The target is a DUF861 domain-containing protein from Gammaproteobacteria.

Target sequence: MGMKYFEKTQSMDIESLNMDGINVFLQDVVSSNNKSAPITCGMFRMDLGNPLDYTYSYDECKIMLEGEMTITESGVTCTLKPGDVVYFDKGTSVTFESKSSGLAFYVGQRKEGVL

Starting antibody Fv, numbered sequentially along each chain: VH: QVQLVQSGAEVKKPGASVKLSCKASGYGGIGERIHWVRQAPGQSLEWLGWIKLGVPDLQYSQKFQDRVTITRDTSARTSYMELSSLRSGDTAVYFCARYDYSLEADAFAYWGKGTLVTVSS VL: DIQMTQSPDSLAVSLGERATINCKSSQSLFLSFFDKNSLAWYQQKPGQPPKVLIYWASTRLSGVPDRFSASGSGTDFTLTISSLQAADVAVYYCHQDYSTQITFGQGTKVEIK

Backbone model:
Amino acid sequence: MGMKYFEKTQSMDIESLNMDGINVFLQDVVSSNNKSAPITCGMFRMDLGNPLDYTYSYDECKIMLEGEMTITESGVTCTLKPGDVVYFDKGTSVTFESKSSGLAFYVGQRKEGVL
Amino acid sequence: QVQLVQSGAEVKKPGASVKLSCKASGYGGIGERIHWVRQAPGQSLEWLGWIKLGVPDLQYSQKFQDRVTITRDTSARTSYMELSSLRSGDTAVYFCARYDYSLEADAFAYWGKGTLVTVSS
Amino acid sequence: DIQMTQSPDSLAVSLGERATINCKSSQSLFLSFFDKNSLAWYQQKPGQPPKVLIYWASTRLSGVPDRFSASGSGTDFTLTISSLQAADVAVYYCHQDYSTQITFGQGTKVEIK
């Protein structure tokens, strides 16, 4: 069966990445069966804490579902609110933070479990 | 870092079921899959399926899907594999295994020690 | 399912000599996105679980002795032990995870002649 259904993933428990002082939670939900053109999607939560610096080794799209998340690239900052979409090309370096809590759904062009 | 700790050996009669466990100690990462693989005496490895510990997603081997059930207990970081309608050909060592996700490759870098299941009258 | 066929089923090689194991898949294992083949090689000694040696068809896992090397692409793959040692007596398996149905070769037993 090619369709997979995941109920209530917006409210699922998401494990911490265990990064000191950086309160981020990440869970891949599903990845494509066709590994020649992989996509992996999941949930990313950023709570109040130290900023997360990240460099993408793959293309990724996010849509905000809850709260707010601030993303800075080379001094340019945007604040994402529910419904906002952000896209990152491979090689993009950004800083993530939230003044409270933000939840986003992502789809990245990468293997499941790999950051 | 990652250890896969499996339950002890089992002796079963034909027609019975067996339920084995595999506990993943240590941090499993964002997309951890626990695979089940068996090996009958003198035979090659046979993949049975995988389950994710973090979300309700799994894949069964087409050969075994009618008799195998893989489940999880997320808080215990444990996968269970149950094989029903046992027959003598199910006598094997049953391993759990997972990838090393830092390698960005599909290769079983971590294995449990295996659980011997013996099916005899 | 992708059939994985190894040859030979067994071989005996003198200490210090080259051992060569072949693995053939029933369809290509090439993943164009990664520019790599989804094939791994394992060593298994009696009473032990398998131990990965090679991934991506040719990449040696850290800590694996460099007398182990591997090559191949598409459907034809080779594991080579350049100078066989007593510790290399084992059964060797190839493995694909190109499809949703993971399969292994039937194994190749390597012995000292």
């Amino acid at each position: 069966m090619g369709m997979k259904y995941f109920e209530k993933t917006q409210s699922m428990d998401i494990e911490s990445l265990n990064m000191d002082g950086i309160n981020v939670f990440l869970q891949d939900v599903v990845s494509s069966n066709n590994k020649s053109a992989p996509i992996t999607c999941g949930m990313f939560r950023m709570d109040l804490g130290n900023p997360l610096d990240y460099t993408y080794s793959y293309d990724e799209c996010k849509i905000m579902l809850e709260g707010e998340m601030t993303i800075t690239e080379s001094g340019v900052t945007c604040t994402l609110k529910p419904g906002d979409v952000v896209y990152f090309d491979k090689g993009t370096s950004v800083t993530f933070e939230s003044k409270s809590s933000g939840l986003a759904f992502y789809v990245g062009q990468r293997k499941e479990g790999v950051l | 870092q990652v250890q896969l700790v499996q339950s002890g050996a089992e002796v079963k009669k034909p027609g019975a079921s067996v339920k084995l466990s595999c506990k993943a100690s240590g941090y499993g990462g964002i997309g951890e899959r626990i695979h089940w693989v068996r090996q009958a005496p003198g035979q090659s490895l046979e993949w049975l399926g995988w389950i994710k510990l973090g979300v309700p997603d799994l894949q069964y081997s087409q050969k075994f899907q009618d008799r195998v059930t893989i489940t999880r207990d997320t808080s215990a970081r444990t996968s269970y594999m149950e094989l029903s309608s046992l027959r003598s050909g199910d006598t094997a060592v049953y391993f759990c295994a997972r990838y090393d996700y830092s390698l960005e490759a599909d290769a079983f870098a971590y294995w449990g020690k295996g659980t011997l299941v013996t099916v005899s009258s | 399912d992708i059939q994985m066929t190894q040859s030979p089923d067994s071989l005996a090689v003198s200490l210090g000599e080259r051992a060569t194991i072949n693995c053939k898949s029933s369809q290509s294992l090439f993943l164009s996105f990664f520019d790599k083949n989804s094939l791994a090689w394992y060593q298994q000694k009696p009473g032990q679980p398998p131990k990965v040696l090679i991934y991506w068809a040719s990449t040696r896992l850290s800590g694996v002795p460099d007398r182990f090397s591997a090559s191949g692409s598409g459907t034809d793959f080779t594991l080579t032990i350049s100078s066989l040692q007593a510790a290399d007596v084992a059964v060797y398996y190839c493995h694909q995870d190109y499809s949703t149905q993971i399969t292994f070769g039937q194994g190749t037993k390597v012995e000292i002649k």

Every structure here, and every verdict on binding, is computed rather than measured.

## Round 1

Problem: Take heavy Y to M at position 27, I to P at 30 and G to A at 31, plus light F to K at 33. What happens to predicted affinity?

Solution: It falls sharply. No reliable complex emerges, so only the old contacts offer clues. Heavy I30 sits against target L26, D28, G113 and L115, and light F33 against target S36, P38 and Q109. Trading that ring for a charge may be costly, but any of the replacements could contribute.

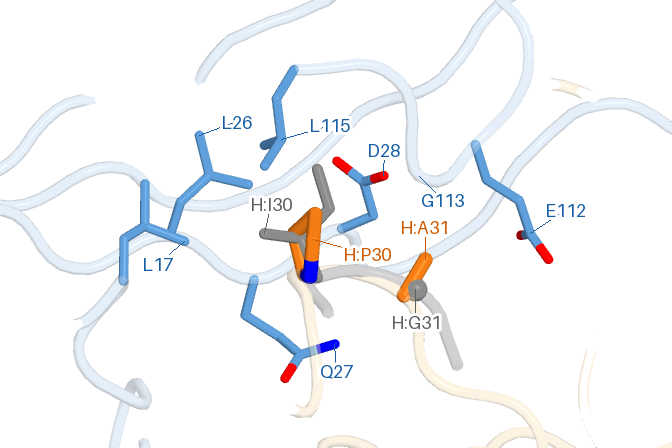
Heavy I to P at 30 and G to A at 31 near target L26, Q27 and D28, with old side chains gray, new ones orange and target residues blue. Only one of the repeated predictions is pictured each time, with dashes for its possible hydrogen bonds; a bond that most other predictions lack is treated as absent in the text.

## Round 2

Problem: With heavy K to W at position 52 and D to Y at 57, is the modelled binder stronger or weaker than the incumbent, our best design so far?

Solution: Much weaker. In the incumbent, heavy K52 forms a salt bridge with target E112 and hydrogen-bonds to the target's V29 backbone, while heavy D57 pairs with target K4. Neutral rings cannot supply those charges, which may be why the model cannot settle on a complex.

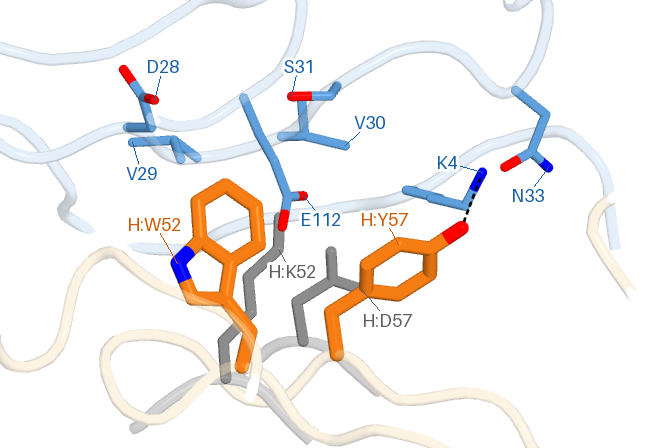
Heavy K to W at 52 and D to Y at 57, with target K4, V29 and E112.

## Round 3

Problem: A quick check on heavy I to P at position 30 and G to A at 31: predicted gain, loss or wash?

Solution: A wash. Heavy P30 preserves the backbone hydrogen bonds to target Q27 and D28, and heavy A31 rests against target D28 and E112. Since this pair is tolerated, round 1's collapse probably involves heavy M27 or light K33.

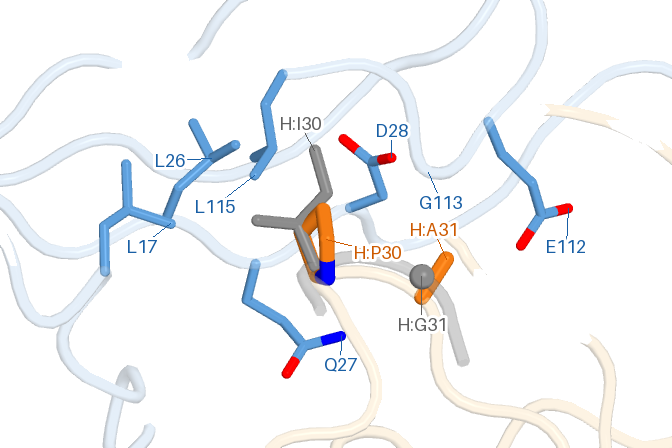
Heavy I to P at 30 and G to A at 31, with target Q27, D28 and E112.

## Round 4

Problem: How does computed affinity respond to heavy G to Y at position 31 and D to S at 57?

Solution: It drops steeply. Heavy G31 lies close to target D28, E112 and G113, where tyrosine may be an awkward fit, and serine gives up the salt bridge to target K4. With no trustworthy structure, both remain suspects.

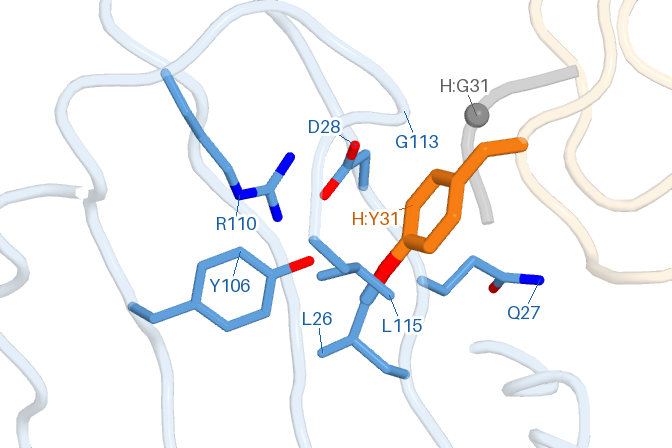
Heavy G to Y at 31, with target D28, G113 and L115.

## Round 5

Problem: Combine heavy I to R at position 30 and E to Y at 104 with light L to R at 31 and F to N at 33. Is predicted binding stronger or weaker?

Solution: Far weaker. The model finds no convincing arrangement. Heavy I30 and light L31 and F33 all offer nonpolar surface to the target, which polar replacements plausibly spoil. Light R31 would also bring positive charge near target K35, and heavy E104's contacts with target K111 and V114 are at stake too.

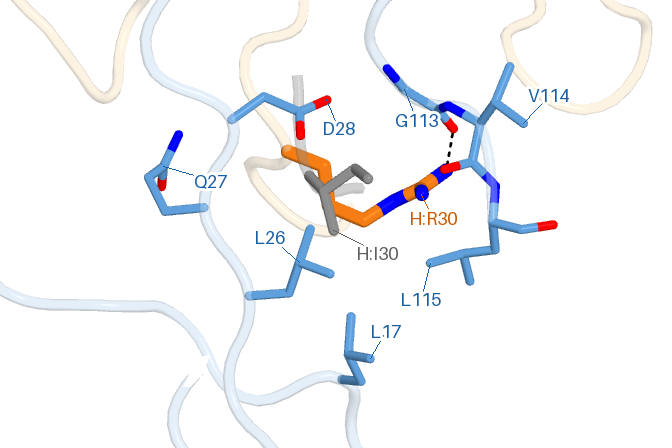
Heavy I to R at 30, with target L17, L26 and L115.

## Round 6

Problem: Heavy I to R at position 30, W to Y at 50 and V to L at 55, plus light F to N at 33: modelled gain, loss or wash?

Solution: A large loss. The binder again has no dependable placement. Heavy W50 only grazes target K4, while heavy V55 nestles against target M12, Q27 and V29. Heavy R30 and light N33 recur from round 5, making them likely, though unproven, causes.

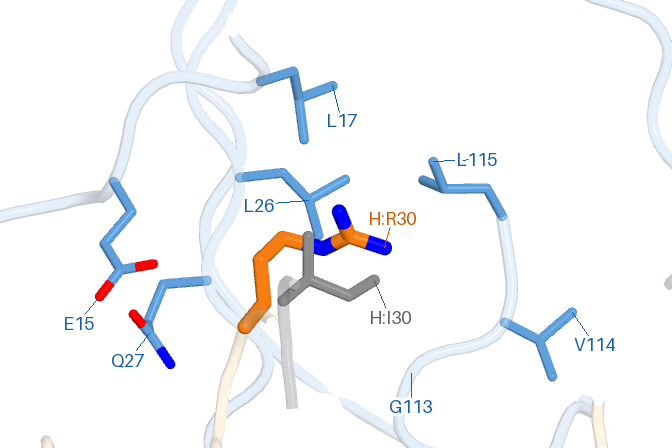
Heavy I to R at 30, with target L26, V114 and L115.

## Round 7

Problem: What do heavy G to N at position 28 and light Q to P at 101 do to predicted affinity?

Solution: They leave it about the same. Neither position holds a lasting contact with the target, before or after, which fits the result.

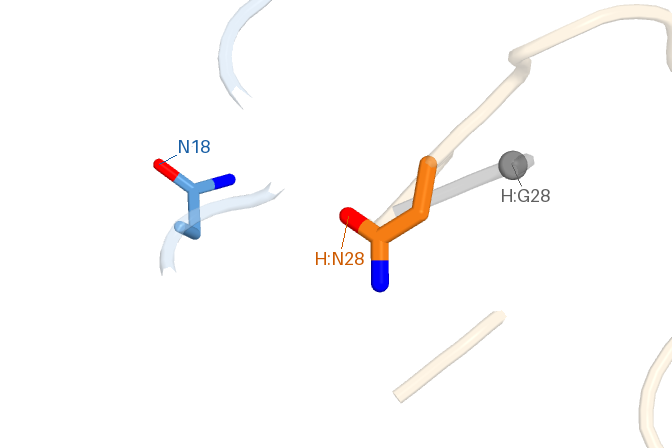
Heavy G to N at 28, with target N18.

## Round 8

Problem: Which describes heavy G to A at position 31 with light Y to S at 98: a stronger predicted binder or a weaker one?

Solution: A stronger one, and both replacements enter the incumbent. Alanine's methyl group settles against target E112, which glycine only brushed. Light position 98 stays marginal, but light S32 gains a backbone hydrogen bond to target S36. Either replacement could be responsible.

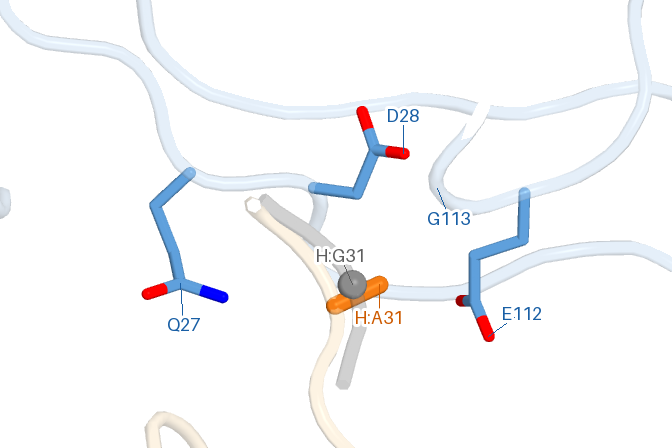
Heavy G to A at 31, with target D28, E112 and G113.

## Round 9

Problem: Heavy Y to K at position 27 and light F to I at 34: computed gain, loss or wash?

Solution: A loss. Light F34 lies against target K111, and isoleucine fails to hold that contact, perhaps because a flat ring suits lysine's long chain better. Heavy D106 also loses its salt bridge to target K35. Heavy position 27 stays peripheral.

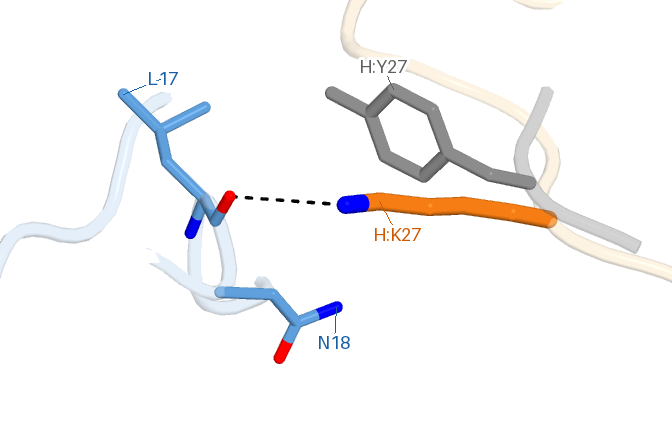
Heavy Y to K at 27, with target L17 and N18.

## Round 10

Problem: Where do heavy I to P at position 30 and G to R at 54 take predicted affinity?

Solution: Up, and both are carried forward. Heavy G54 merely skims target Q27. Arginine reaches out to form a salt bridge with target E15 and hydrogen bonds with target Q27 and the D13 backbone. Heavy P30 retains most of isoleucine's contacts and was tolerated in round 3, so arginine is the likelier source of the gain.

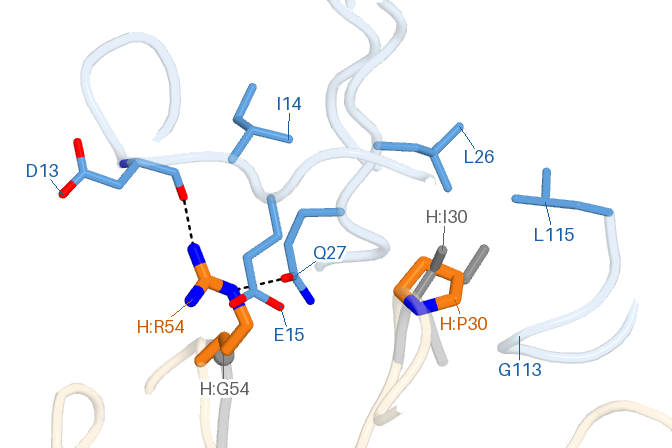
Heavy I to P at 30 and G to R at 54, with target D13, E15, L26 and Q27.

## Round 11

Problem: Is the model with heavy A to S at position 105 and light N to H at 37 a stronger or weaker binder?

Solution: Neither, as predicted binding is equivalent. Heavy position 105 only brushes target K111 with either residue, and light position 37 never engages steadily. The incumbent stays.

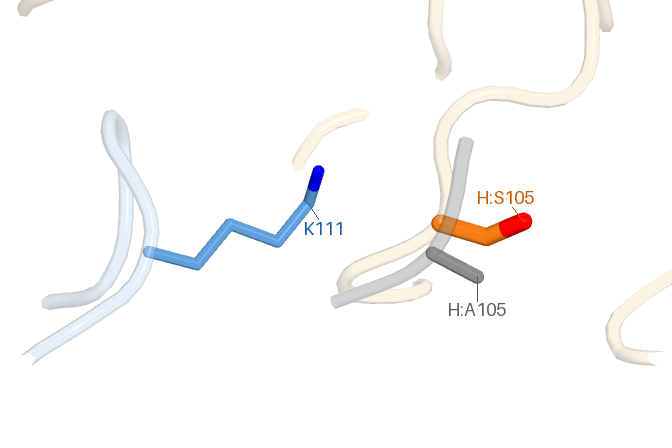
Heavy A to S at 105, with target K111.

## Round 12

Problem: Heavy Y to L at position 101 and light S to T at 32: predicted gain, loss or wash?

Solution: A wash. Leucine covers target G113 as tyrosine does, suggesting that this contact needs no aromatic ring. Threonine, like serine, sits at the fringe of target S36.

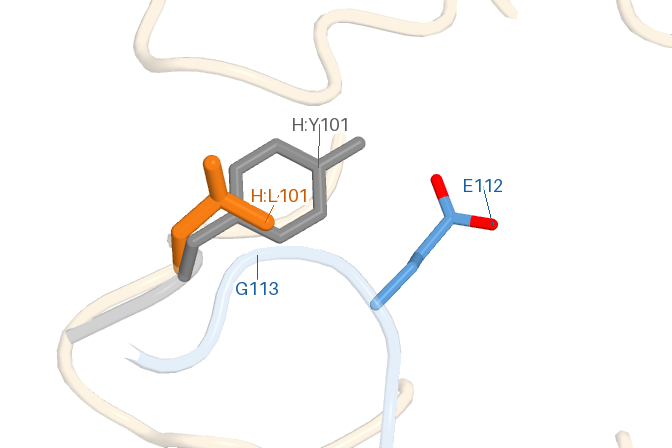
Heavy Y to L at 101, with target E112 and G113.

## Round 13

Problem: Try heavy G to A at position 28 and S to A at 102, with light F to Y at 30 and I to P at 102. What happens to computed affinity?

Solution: It rises, and all four join the incumbent. The contacts do not explain why: light Y30 just grazes target S36, the others make no stable contact, and heavy K52 loses its salt bridge to target E112. Alanine and proline may steady the loops, but that is conjecture.

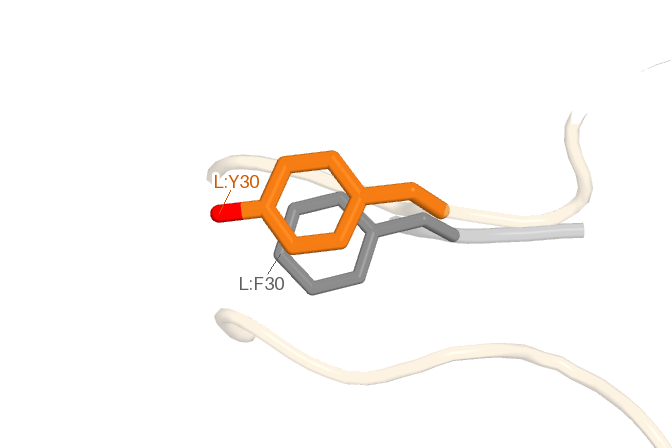
Light F to Y at 30, with no target residue near enough to draw.

## Round 14

Problem: Do heavy V to P at position 55 and Y to F at 101 give a stronger or weaker predicted binder?

Solution: A weaker one. Heavy F101 keeps tyrosine's contacts with target E112 and G113. Heavy P55 leaves target Q27 for F6 and M12, and neighbouring heavy R54 loses its packing against target E15 and its hydrogen bond to the D13 backbone. Proline may be distorting the loop that positions the arginine.

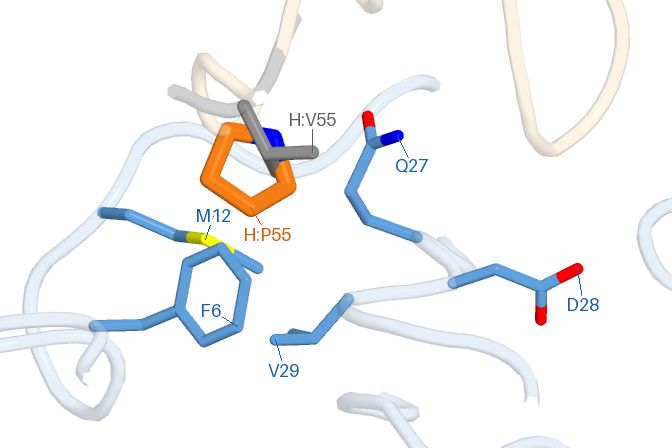
Heavy V to P at 55, with target F6, M12, Q27 and V29.

## Round 15

Problem: Heavy D to S at position 57 and Y to G at 101: modelled gain, loss or wash?

Solution: A large loss. Heavy S57 still touches target F6 but loses the salt bridge to target K4, while heavy G101 has no side chain to lay against target E112 and G113. Both plausibly hurt. Heavy E32 also ends up near the like-charged target E15.

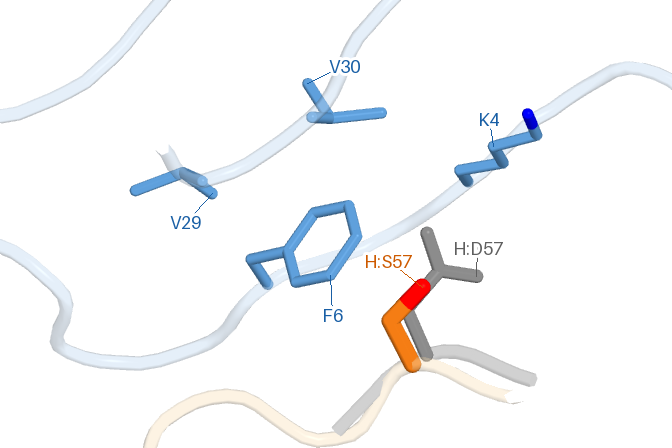
Heavy D to S at 57, with target K4 and F6.

## Round 16

Problem: What do heavy A to P at position 31 and P to I at 56 mean for predicted affinity?

Solution: They reduce it. Heavy P31 still meets target E112, but adjacent heavy P30 loses its backbone hydrogen bond with target D28, perhaps because consecutive prolines constrain the loop. Heavy I56 also largely gives up proline's contact with target F6.

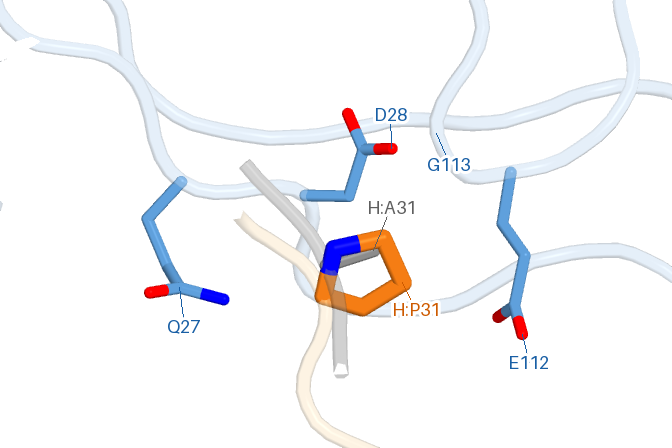
Heavy A to P at 31, with target D28, E112 and G113.

## Round 17

Problem: With heavy Y to W at position 27, A to Y at 31 and E to Q at 32, plus light F to L at 33, is predicted binding stronger or weaker?

Solution: Much weaker. Light L33 keeps its contacts with target P38 and Q109 and adds a backbone hydrogen bond with target S36, while heavy W27 and Q32 contribute little contact. Heavy Y31 presses against target D28 and E112, and heavy P30 loses its backbone bond with D28 and its contact with target G113. As in round 4, tyrosine's bulk is a suspect.

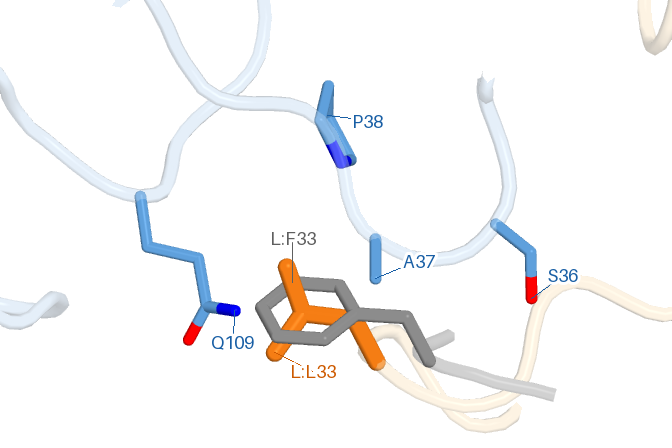
Light F to L at 33, with target S36, A37, P38 and Q109.

## What the target wants

The best design is the incumbent from round 13, predicted to bind far better than the start. It carries heavy A28, P30, A31, R54 and A102, and light Y30, S98 and P102.

Final sequence: VH: QVQLVQSGAEVKKPGASVKLSCKASGYAGPAERIHWVRQAPGQSLEWLGWIKLRVPDLQYSQKFQDRVTITRDTSARTSYMELSSLRSGDTAVYFCARYDYALEADAFAYWGKGTLVTVSS VL: DIQMTQSPDSLAVSLGERATINCKSSQSLYLSFFDKNSLAWYQQKPGQPPKVLIYWASTRLSGVPDRFSASGSGTDFTLTISSLQAADVAVYYCHQDSSTQPTFGQGTKVEIK

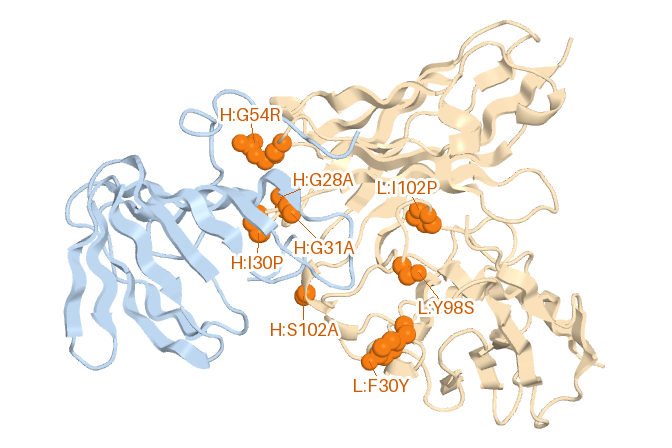
The final complex, with the target pale blue, the binder pale orange and side chains that differ from the start as orange spheres.

The predictions favor a heavy CDR1 backbone hydrogen-bonded to the target strand at Q27 and D28, with nonpolar proline or isoleucine at heavy position 30 and a small alanine at 31. They also favor matched charges: heavy R33 and R54 for target E112 and E15, heavy D57 for target K4, heavy D106 for target K35 and K111, and light D97 for target K35. Heavy K52 supplies a hydrogen bond to the target's V29 backbone.

Nonpolar contacts complete the modelled interface: heavy V55 on target V29, heavy P56 on target F6, tyrosine or leucine at heavy 101 over target G113, and light F33 and F34 around target P38.

Because replacements came in groups, the warnings are inferences. The predictions argue against arginine at heavy 30, tyrosine or proline at heavy 31, proline at heavy 55, removing the charge at heavy 57, glycine at heavy 101, and polar side chains at light 33.